The target was a bacterial acylphosphatase: MEIVRKHIRFTGMVQGVGFRYKSSYVARSLGITGWVRNNADDSVEMEAQGTEEQIYRLLKMLNKDSYIRIDKIETDKLPVENAERSFRIIGY

The starting binder was a nanobody, numbered sequentially along its chain: EVQLVESGGGLVQPGRSLTLSCAASGFTIRNGLMGWYRQAPGKQRELVAAILGSWTYYADSVKGRFTISRDNAKNSIYLQMNSLRPEDTALYYCAAVLPGVDHDYWGQGTQVTVSS

A model of the two together, with the target as the first chain:
């Protein structure tokens, strides 16, 4: 399956609810690389690199969480980063 | 009560098109992860397409032929299936993953049969 890289912005009840920690935990377990951060406008921003199926599973797990409420998702395709080996919480 | 009702299945010749519909009640689909799954006889159920916000996903076997869409006003999702092949023959299910709910919701399925 082809590896893709996505920029993803999440709006809703996504800060202060464990979003970054859950995304990091699930992403690592799936083999997704990239990063996640809180933004000053209360959104959460992510770059995720993996197969489309892996990214689907990440989004499914985040959407099922009882404390996270995702109201809007915006995605854009990015060039793949071949050397990336980790998923990190950055910034804020 | 949450309900998902699929429609639009049928028997079609290879190369033809069908549109499946899934009407949801008991929740607003705007915030749900909605998807189409299919199960052929003797095979595992597989994810075909999914939609969450502006994000869409397609299985490799259907990319370029199938399109998922959502109509929030009708509280419905659709699967436009073009260039149908015999291997697309399956029972097609609508599914919803709702925030804060441990289990997924499923419709009863609508049969699609592609045969010459």
């Amino acid at each position: 399956m082809e590896i893709v890289r996505k920029h993803i912005r999440f709006t809703g009840m996504v800060q202060g609810v464990g979003f970054r920690y859950k995304s990091s935990y699930v992403a690592r377990s799936l083999g997704i690389t990239g990063w996640v951060r809180n933004n000053a406008d209360d959104s959460v921003e992510m770059e995720a690199q993996g197969t489309e199926e892996q990214i689907y599973r990440l989004l499914k797990m985040l959407n099922k969480d009882s404390y996270i409420r995702i109201d809007k998702i915006e995605t854009d395709k990015l060039p793949v980063e071949n050397a990336e080996r980790s998923f990190r919480i950055i910034g804020y | 009560e949450v309900q998902l009702v699929e429609s639009g299945g049928g028997l079609v010749q290879p190369g033809r098109s069908l549109t499946l519909s899934c009407a949801a009640s008991g929740f607003t689909i705007r915030n749900g992860l909605m998807g189409w799954y299919r199960q052929a006889p003797g095979k595992q159920r597989e994810l075909v397409a999914a939609i969450l916000g502006s994000w869409t996903y397609y299985a490799d076997s259907v990319k370029g032929r199938f399109t998922i869409s959502r109509d929030n006003a009708k509280n419905s999702i659709y699967l436009q299936m073009n260039s149908l092949r015999p291997e697309d023959t399956a029972l097609y299910y609508c599914a919803a993953v709702l925030p804060g709910v441990d289990h997924d919701y499923w419709g009863q399925g609508t049969q699609v049969t592609v045969s010459s």

All the structures and binding outcomes that follow came from computation, and none was measured.

We began with Val101Ile, in the binder's CDR3, and the predicted verdict was a neutral change. Valine had only grazed the target's Lys64, and isoleucine did the same, so the extra carbon probably had little to rest against. The starting design remained the parent, the best design so far and the basis for the next change.

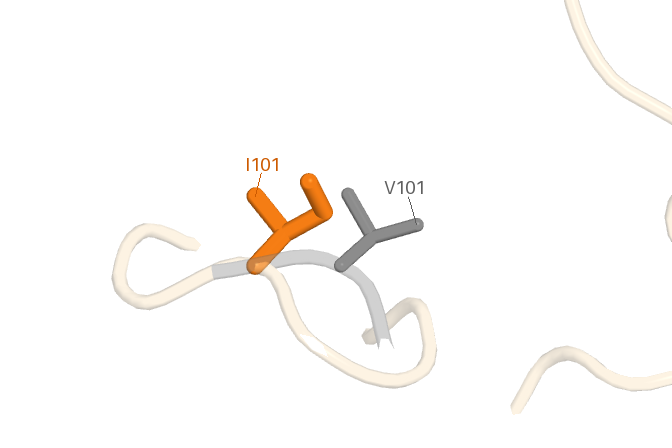
Val101Ile, with the old side chain in gray and the new in orange; target residues, blue in these close-ups, are too distant to appear here. Throughout, dashed lines are the polar contacts of just the one model drawn; a bond that most other predictions lack is treated as absent in the text.

Round two brought Leu33Gln + Tyr57Asn, and owing to this pair the modelled complex weakened. In the parent, both residues lay against the target's Tyr56, with the leucine also reaching Lys60 and the tyrosine Glu52. The variant could not be placed reliably. Polar amides may have made poor cover for an aromatic ring, but neither change could be blamed alone.

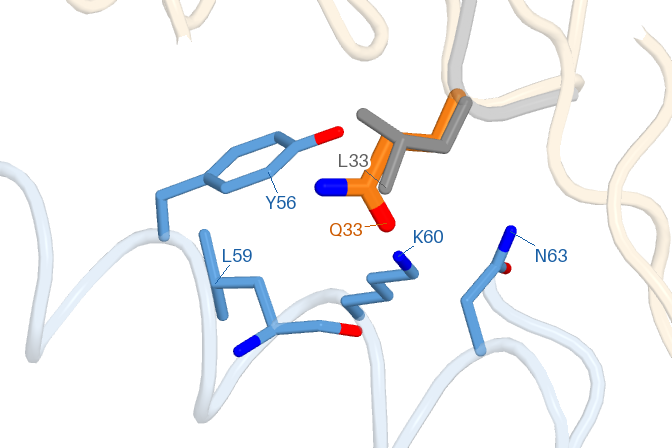
Leu33Gln, beside the target's Tyr56, Leu59, Lys60 and Asn63.

With Leu52Val + Tyr57Trp in place in CDR2, the target was predicted to be engaged less well than by the parent. The pair shortened a leucine that touched the target's Asn63 and Ile73, and enlarged the ring beside its Glu52 and Tyr56. No dependable structure emerged to show which mattered, and the parent stood.

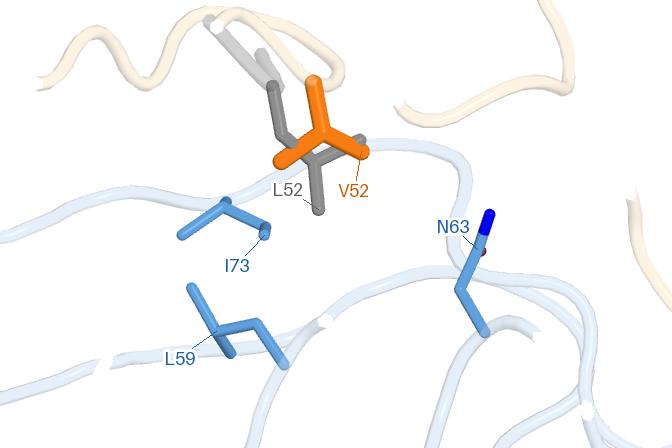
Leu52Val, with the target's Leu59, Asn63 and Ile73.

Round four, Gly100Asn + Asp104Glu, was a computed setback. The binder's Gly100 had skimmed target residues Asn63 to Ser66, while its Asp104 formed salt bridges to the target's Lys60 and Lys64. Glutamate kept the charge but added length, and asparagine gave up some of glycine's flexibility. Either could have hurt, but the variant's placement was too uncertain to tell.

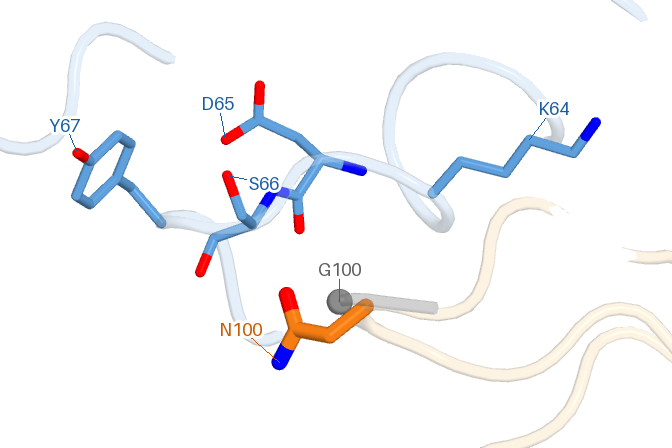
Gly100Asn, near the target's Lys64, Asp65, Ser66 and Tyr67.

Owing to Trp55Tyr, in round five, the modelled complex strengthened greatly. This CDR2 tryptophan had rested on the target's Tyr56, Leu59 and Thr75. Tyrosine kept all three, reached Ile73 as well, and formed a hydrogen bond to the backbone of Tyr56. A smaller ring tipped with a hydroxyl apparently fitted better where the target's helix met its strand. This variant became the parent.

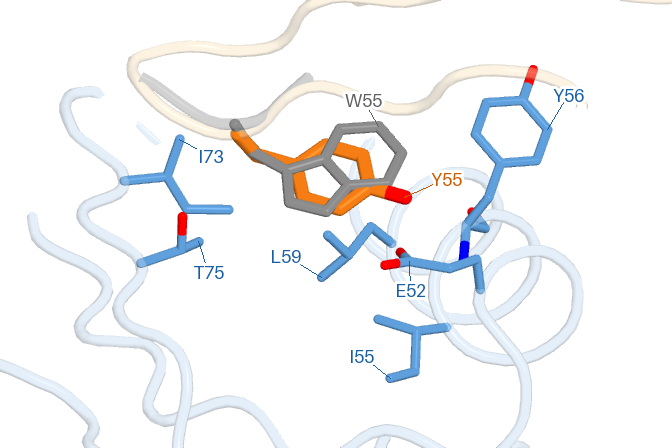
Trp55Tyr, among the target's Tyr56, Leu59, Ile73 and Thr75.

With Pro99Tyr + Gly100His in CDR3, predicted engagement was far worse than the parent's. The proline had made only glancing contact, whereas tyrosine leaned on the target's Asn63 and Arg69 and hydrogen-bonded to the backbone of Ile70. Histidine bonded to the backbone of the target's Asp65 and Ser66, but glycine's main-chain bond to Lys64 disappeared. Proline and glycine both shape loops, so replacing them may have cost more than the new contacts repaid.

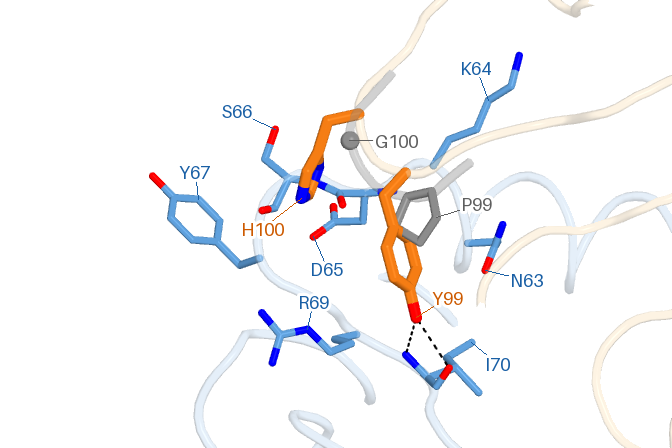
Pro99Tyr + Gly100His, along the target's Asn63 to Tyr67, Arg69 and Ile70.

Round seven, Asn31Arg + Gly53Val, amounted to a large predicted improvement. Where glycine had hardly reached the target's Ile73, valine lay along Ile70, Asp71, Lys72 and Ile73. The arginine, in CDR1, only brushed the target's Asn63. Nearby, the binder's Leu52 gained target Leu59, its Tyr55 left target Tyr56 and bonded to Lys6, and its Ser54 lost a main-chain bond to target Ile73. Valine's packing was the more visible explanation, but the changes were not tested separately. Both were carried forward.

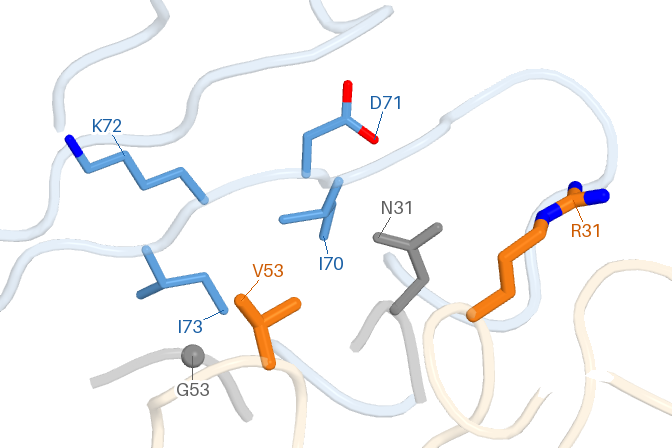
Asn31Arg + Gly53Val, with the target's Ile70, Asp71, Lys72 and Ile73.

Next came Ser54Arg, which weakened the computed complex. Serine had been hydrogen-bonded to the backbone of the target's Ile73, a residue that arginine scarcely touched. Several recent gains also vanished, including the binder's Val53 contact with target Ile70. A short hydroxyl side chain seemed better suited to this strand than a long, charged one.

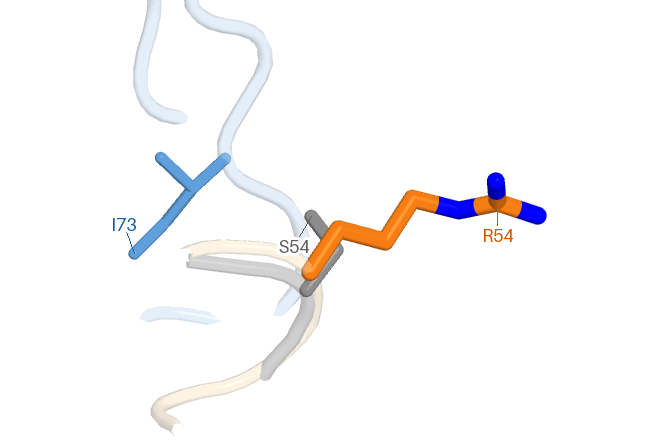
Ser54Arg, next to the target's Ile73.

With Tyr57Ile + Val97Tyr, the binder was expected to engage the target much less well than the parent did. Isoleucine kept the target's Glu52 and Tyr56 but lost Glu53, and the new CDR3 tyrosine touched Lys60 where valine had touched Lys64. Hydrogen bonds appeared elsewhere without rescuing the design. Lost coverage at one position or added bulk at the other could have been responsible.

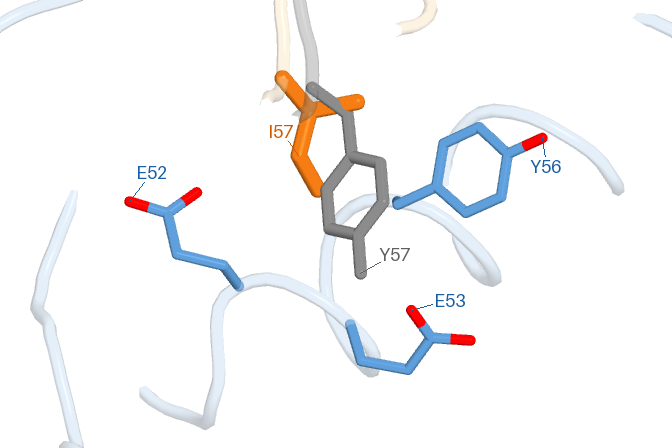
Tyr57Ile, facing the target's Glu52, Glu53 and Tyr56.

For round ten, Leu52Thr + Val53Tyr, the prediction was a major setback. The parent's two aliphatic side chains had together covered the target's Leu59, Asn63 and Ile70 through Ile73. One became smaller and polar, the other much bulkier. That plausibly spoiled a close fit, although there was no trustworthy arrangement to inspect.

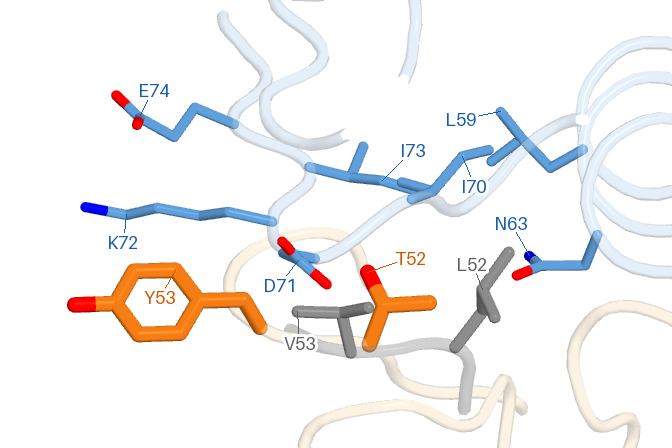
Leu52Thr + Val53Tyr, with the target's Leu59, Asn63 and Ile70 to Glu74.

Round eleven tried Tyr55Trp, and on its account the modelled complex weakened. The restored tryptophan still touched the target's Leu59 and Ile73 and added Tyr56, but it lacked tyrosine's hydrogen bond to Lys6. This agreed with round five: in two different parents, the smaller ring with its hydroxyl was preferred. Tyrosine stayed.

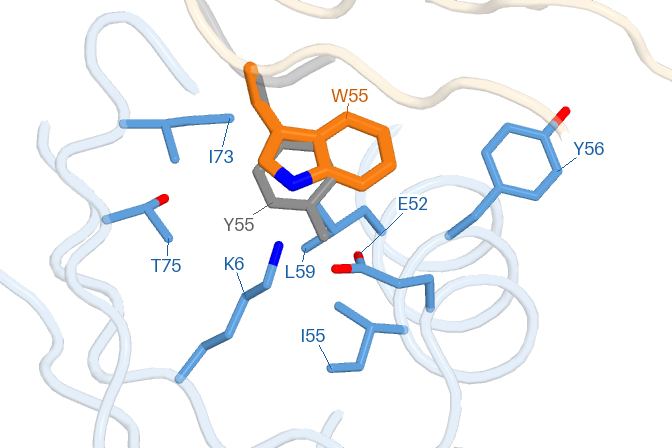
Tyr55Trp, amid the target's Lys6, Tyr56, Leu59 and Ile73.

With Ser54Phe + Tyr55Trp in place, computed engagement fell far below the parent's. Phenylalanine found no lasting partner, and the hydrogen bonds to the target's Ile73 backbone and Lys6 were both gone. The binder's Val53 also lost target Ile70 and Lys72. Since tryptophan alone had done less harm in the same parent, replacing the serine probably added to the damage.

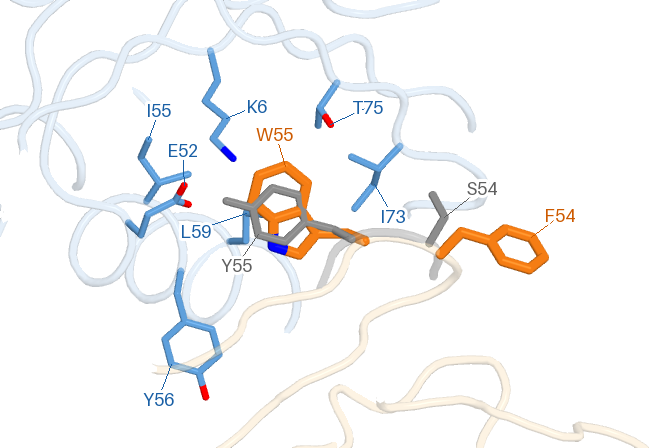
Ser54Phe + Tyr55Trp, with the target's Lys6, Leu59, Ile73 and Thr75.

Round thirteen, Tyr57Arg, came out as a predicted setback. Arginine kept tyrosine's contacts with the target's Glu52, Glu53 and Tyr56, and even added a salt bridge to Glu53. However, the binder's own Lys63 lost its salt bridge to target Glu52, and its Tyr55 lost the bond to target Lys6. Matching the local charge apparently did not make up for those losses and the missing ring.

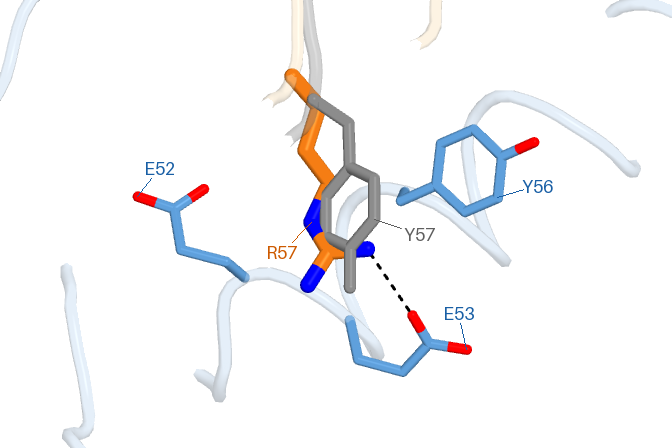
Tyr57Arg, beside the target's Glu52, Glu53 and Tyr56.

Owing to Tyr57Met, in the following round, the complex was predicted to weaken. Methionine touched the target's Glu52 and Tyr56 but not Glu53, just as isoleucine had. A flexible hydrophobic chain seemed unable to stand in for tyrosine's broad, flat face against this helix, and the parent was kept.

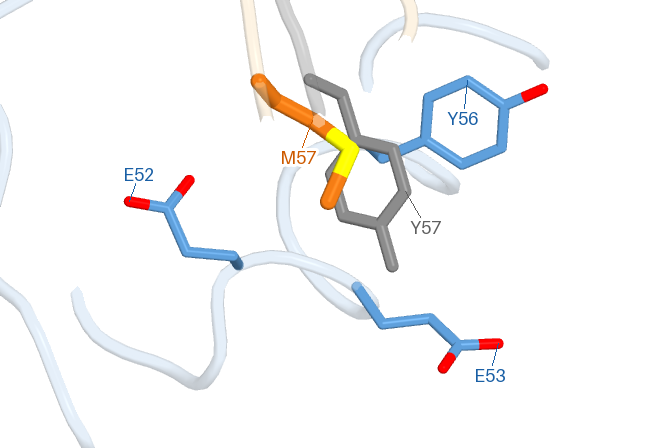
Tyr57Met, against the target's Glu52, Glu53 and Tyr56.

With Gly32Arg in CDR1, the target was engaged better than by the parent, according to the prediction. Glycine had only just reached the target's Asn63, while arginine hydrogen-bonded to its backbone. The backbones of the binder's Arg31 and Leu33 also bonded to that asparagine, and framework Tyr37 regained a bond to target Tyr56. This network presumably outweighed some packing lost by the binder's Leu52 and Val53. The change was carried into the new parent.

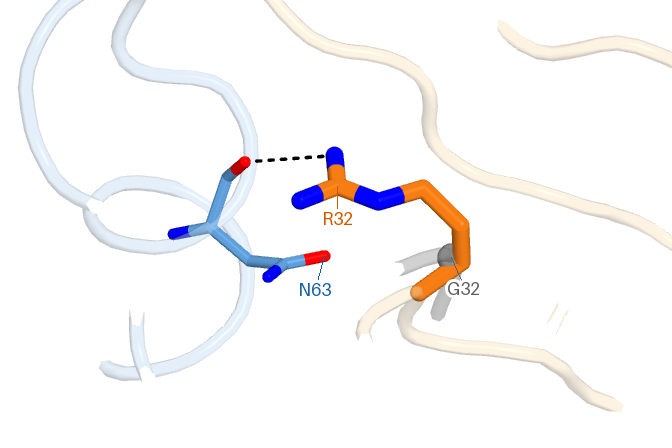
Gly32Arg, with the target's Asn63.

Round sixteen was Arg31Lys, and its computed result was a large setback. In this parent, Arg31 formed a salt bridge with the target's Asp71 and lay against its Arg69 despite their like charges. Lysine kept the bridge and stayed near Arg69 but no longer rested on it, and the binder's Arg32 lost its bond to target Asn63. Arginine's flat group, with its spread-out charge, may have tolerated a positive neighbour better.

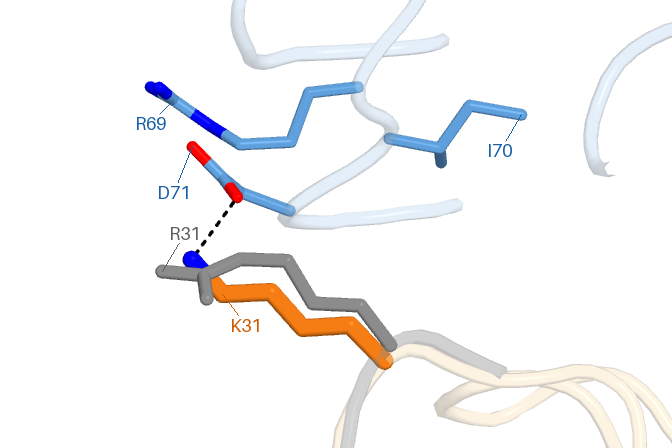
Arg31Lys, near the target's Arg69, Ile70 and Asp71.

Then came Leu52Phe, through which the modelled complex weakened sharply. Phenylalanine retained leucine's contacts with the target's Asn63 and Ile73 and added Ile70, and other contacts appeared around it. Yet the binder's Arg32 again lost its bond to the target's Asn63 backbone. The larger ring may have disturbed that network, though the contacts alone did not explain so large a drop.

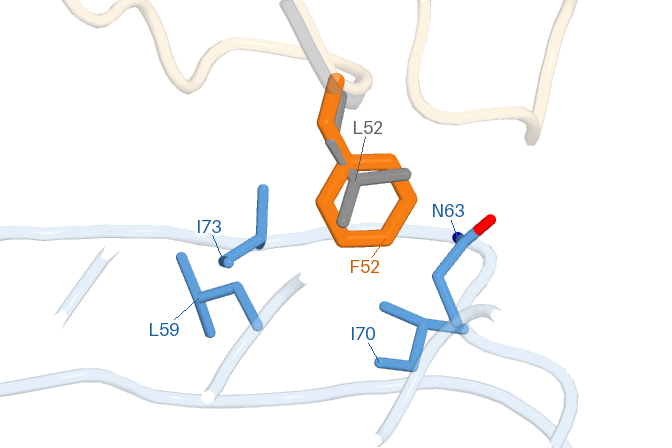
Leu52Phe, among the target's Leu59, Asn63, Ile70 and Ile73.

With Ser54Val in place, predicted engagement was much poorer than the parent's. Valine, though fairly small, had no hydroxyl to offer the backbone of the target's Ile73, and the binder's Val53 slipped off target Asp71. Arginine, phenylalanine and valine had now each lost the same hydrogen bond, which suggested that serine was valuable for more than its size.

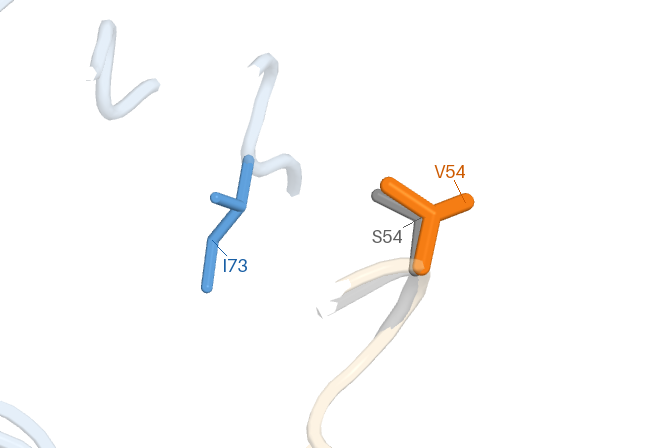
Ser54Val, beside the target's Ile73.

Round nineteen, Tyr57Asp, was a severe setback in the prediction. Aspartate lost contact with the target's Glu53 and Tyr56 and put a negative charge close to Glu52. Repulsion probably compounded the loss of the ring, and the parent was retained.

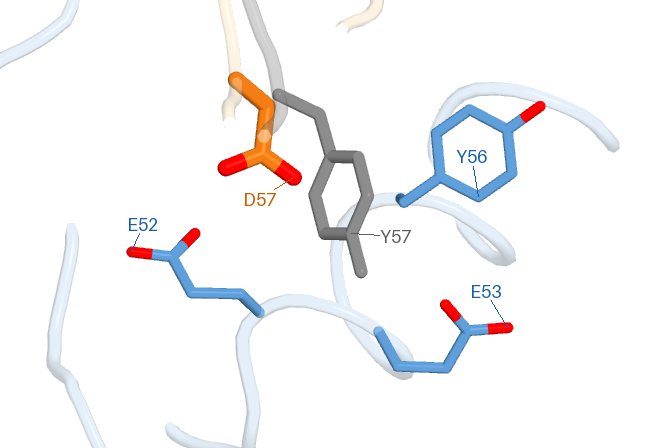
Tyr57Asp, with the target's Glu52, Glu53 and Tyr56.

The best design overall therefore came from round fifteen and carried Asn31Arg + Gly32Arg + Gly53Val + Trp55Tyr. It was predicted to bind far better than the starting nanobody, and its interface was modelled with confidence.

Its sequence was: EVQLVESGGGLVQPGRSLTLSCAASGFTIRRRLMGWYRQAPGKQRELVAAILVSYTYYADSVKGRFTISRDNAKNSIYLQMNSLRPEDTALYYCAAVLPGVDHDYWGQGTQVTVSS

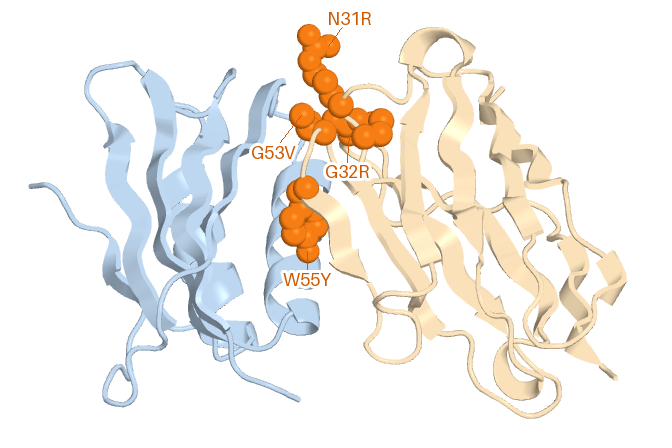
The whole final complex, with the target in pale blue, the binder in pale orange and the side chains that differ from the start as orange spheres.

So what did this target want from a binder? In CDR2, the predictions favored a close fit against the target's helix and the strand around its Ile73: leucine at binder position 52, a compact valine at 53, serine at 54 to bond with the strand's backbone, and tyrosine over tryptophan at 55. At 57 they favored tyrosine, spanning the target's Glu52, Glu53 and Tyr56, over every replacement tried.

In CDR1 they favored arginines at 31 and 32, the first pairing with the target's Asp71 and both bonding to its Asn63. The binder's Leu33, Tyr37, Leu47 and Ala50 surrounded the target's Tyr56, while its Val97, Gly100 and Asp104 met the target's Lys60 and Lys64, although none of these was tested alone.

The predictions argued against an aromatic ring at binder position 52, losing the hydroxyl at 54, lysine at 31, negative charge at 57, and bulky replacements for Pro99 and Gly100 together. They also argued against judging a change by its new contacts alone, since several variants gained contacts and still fared worse.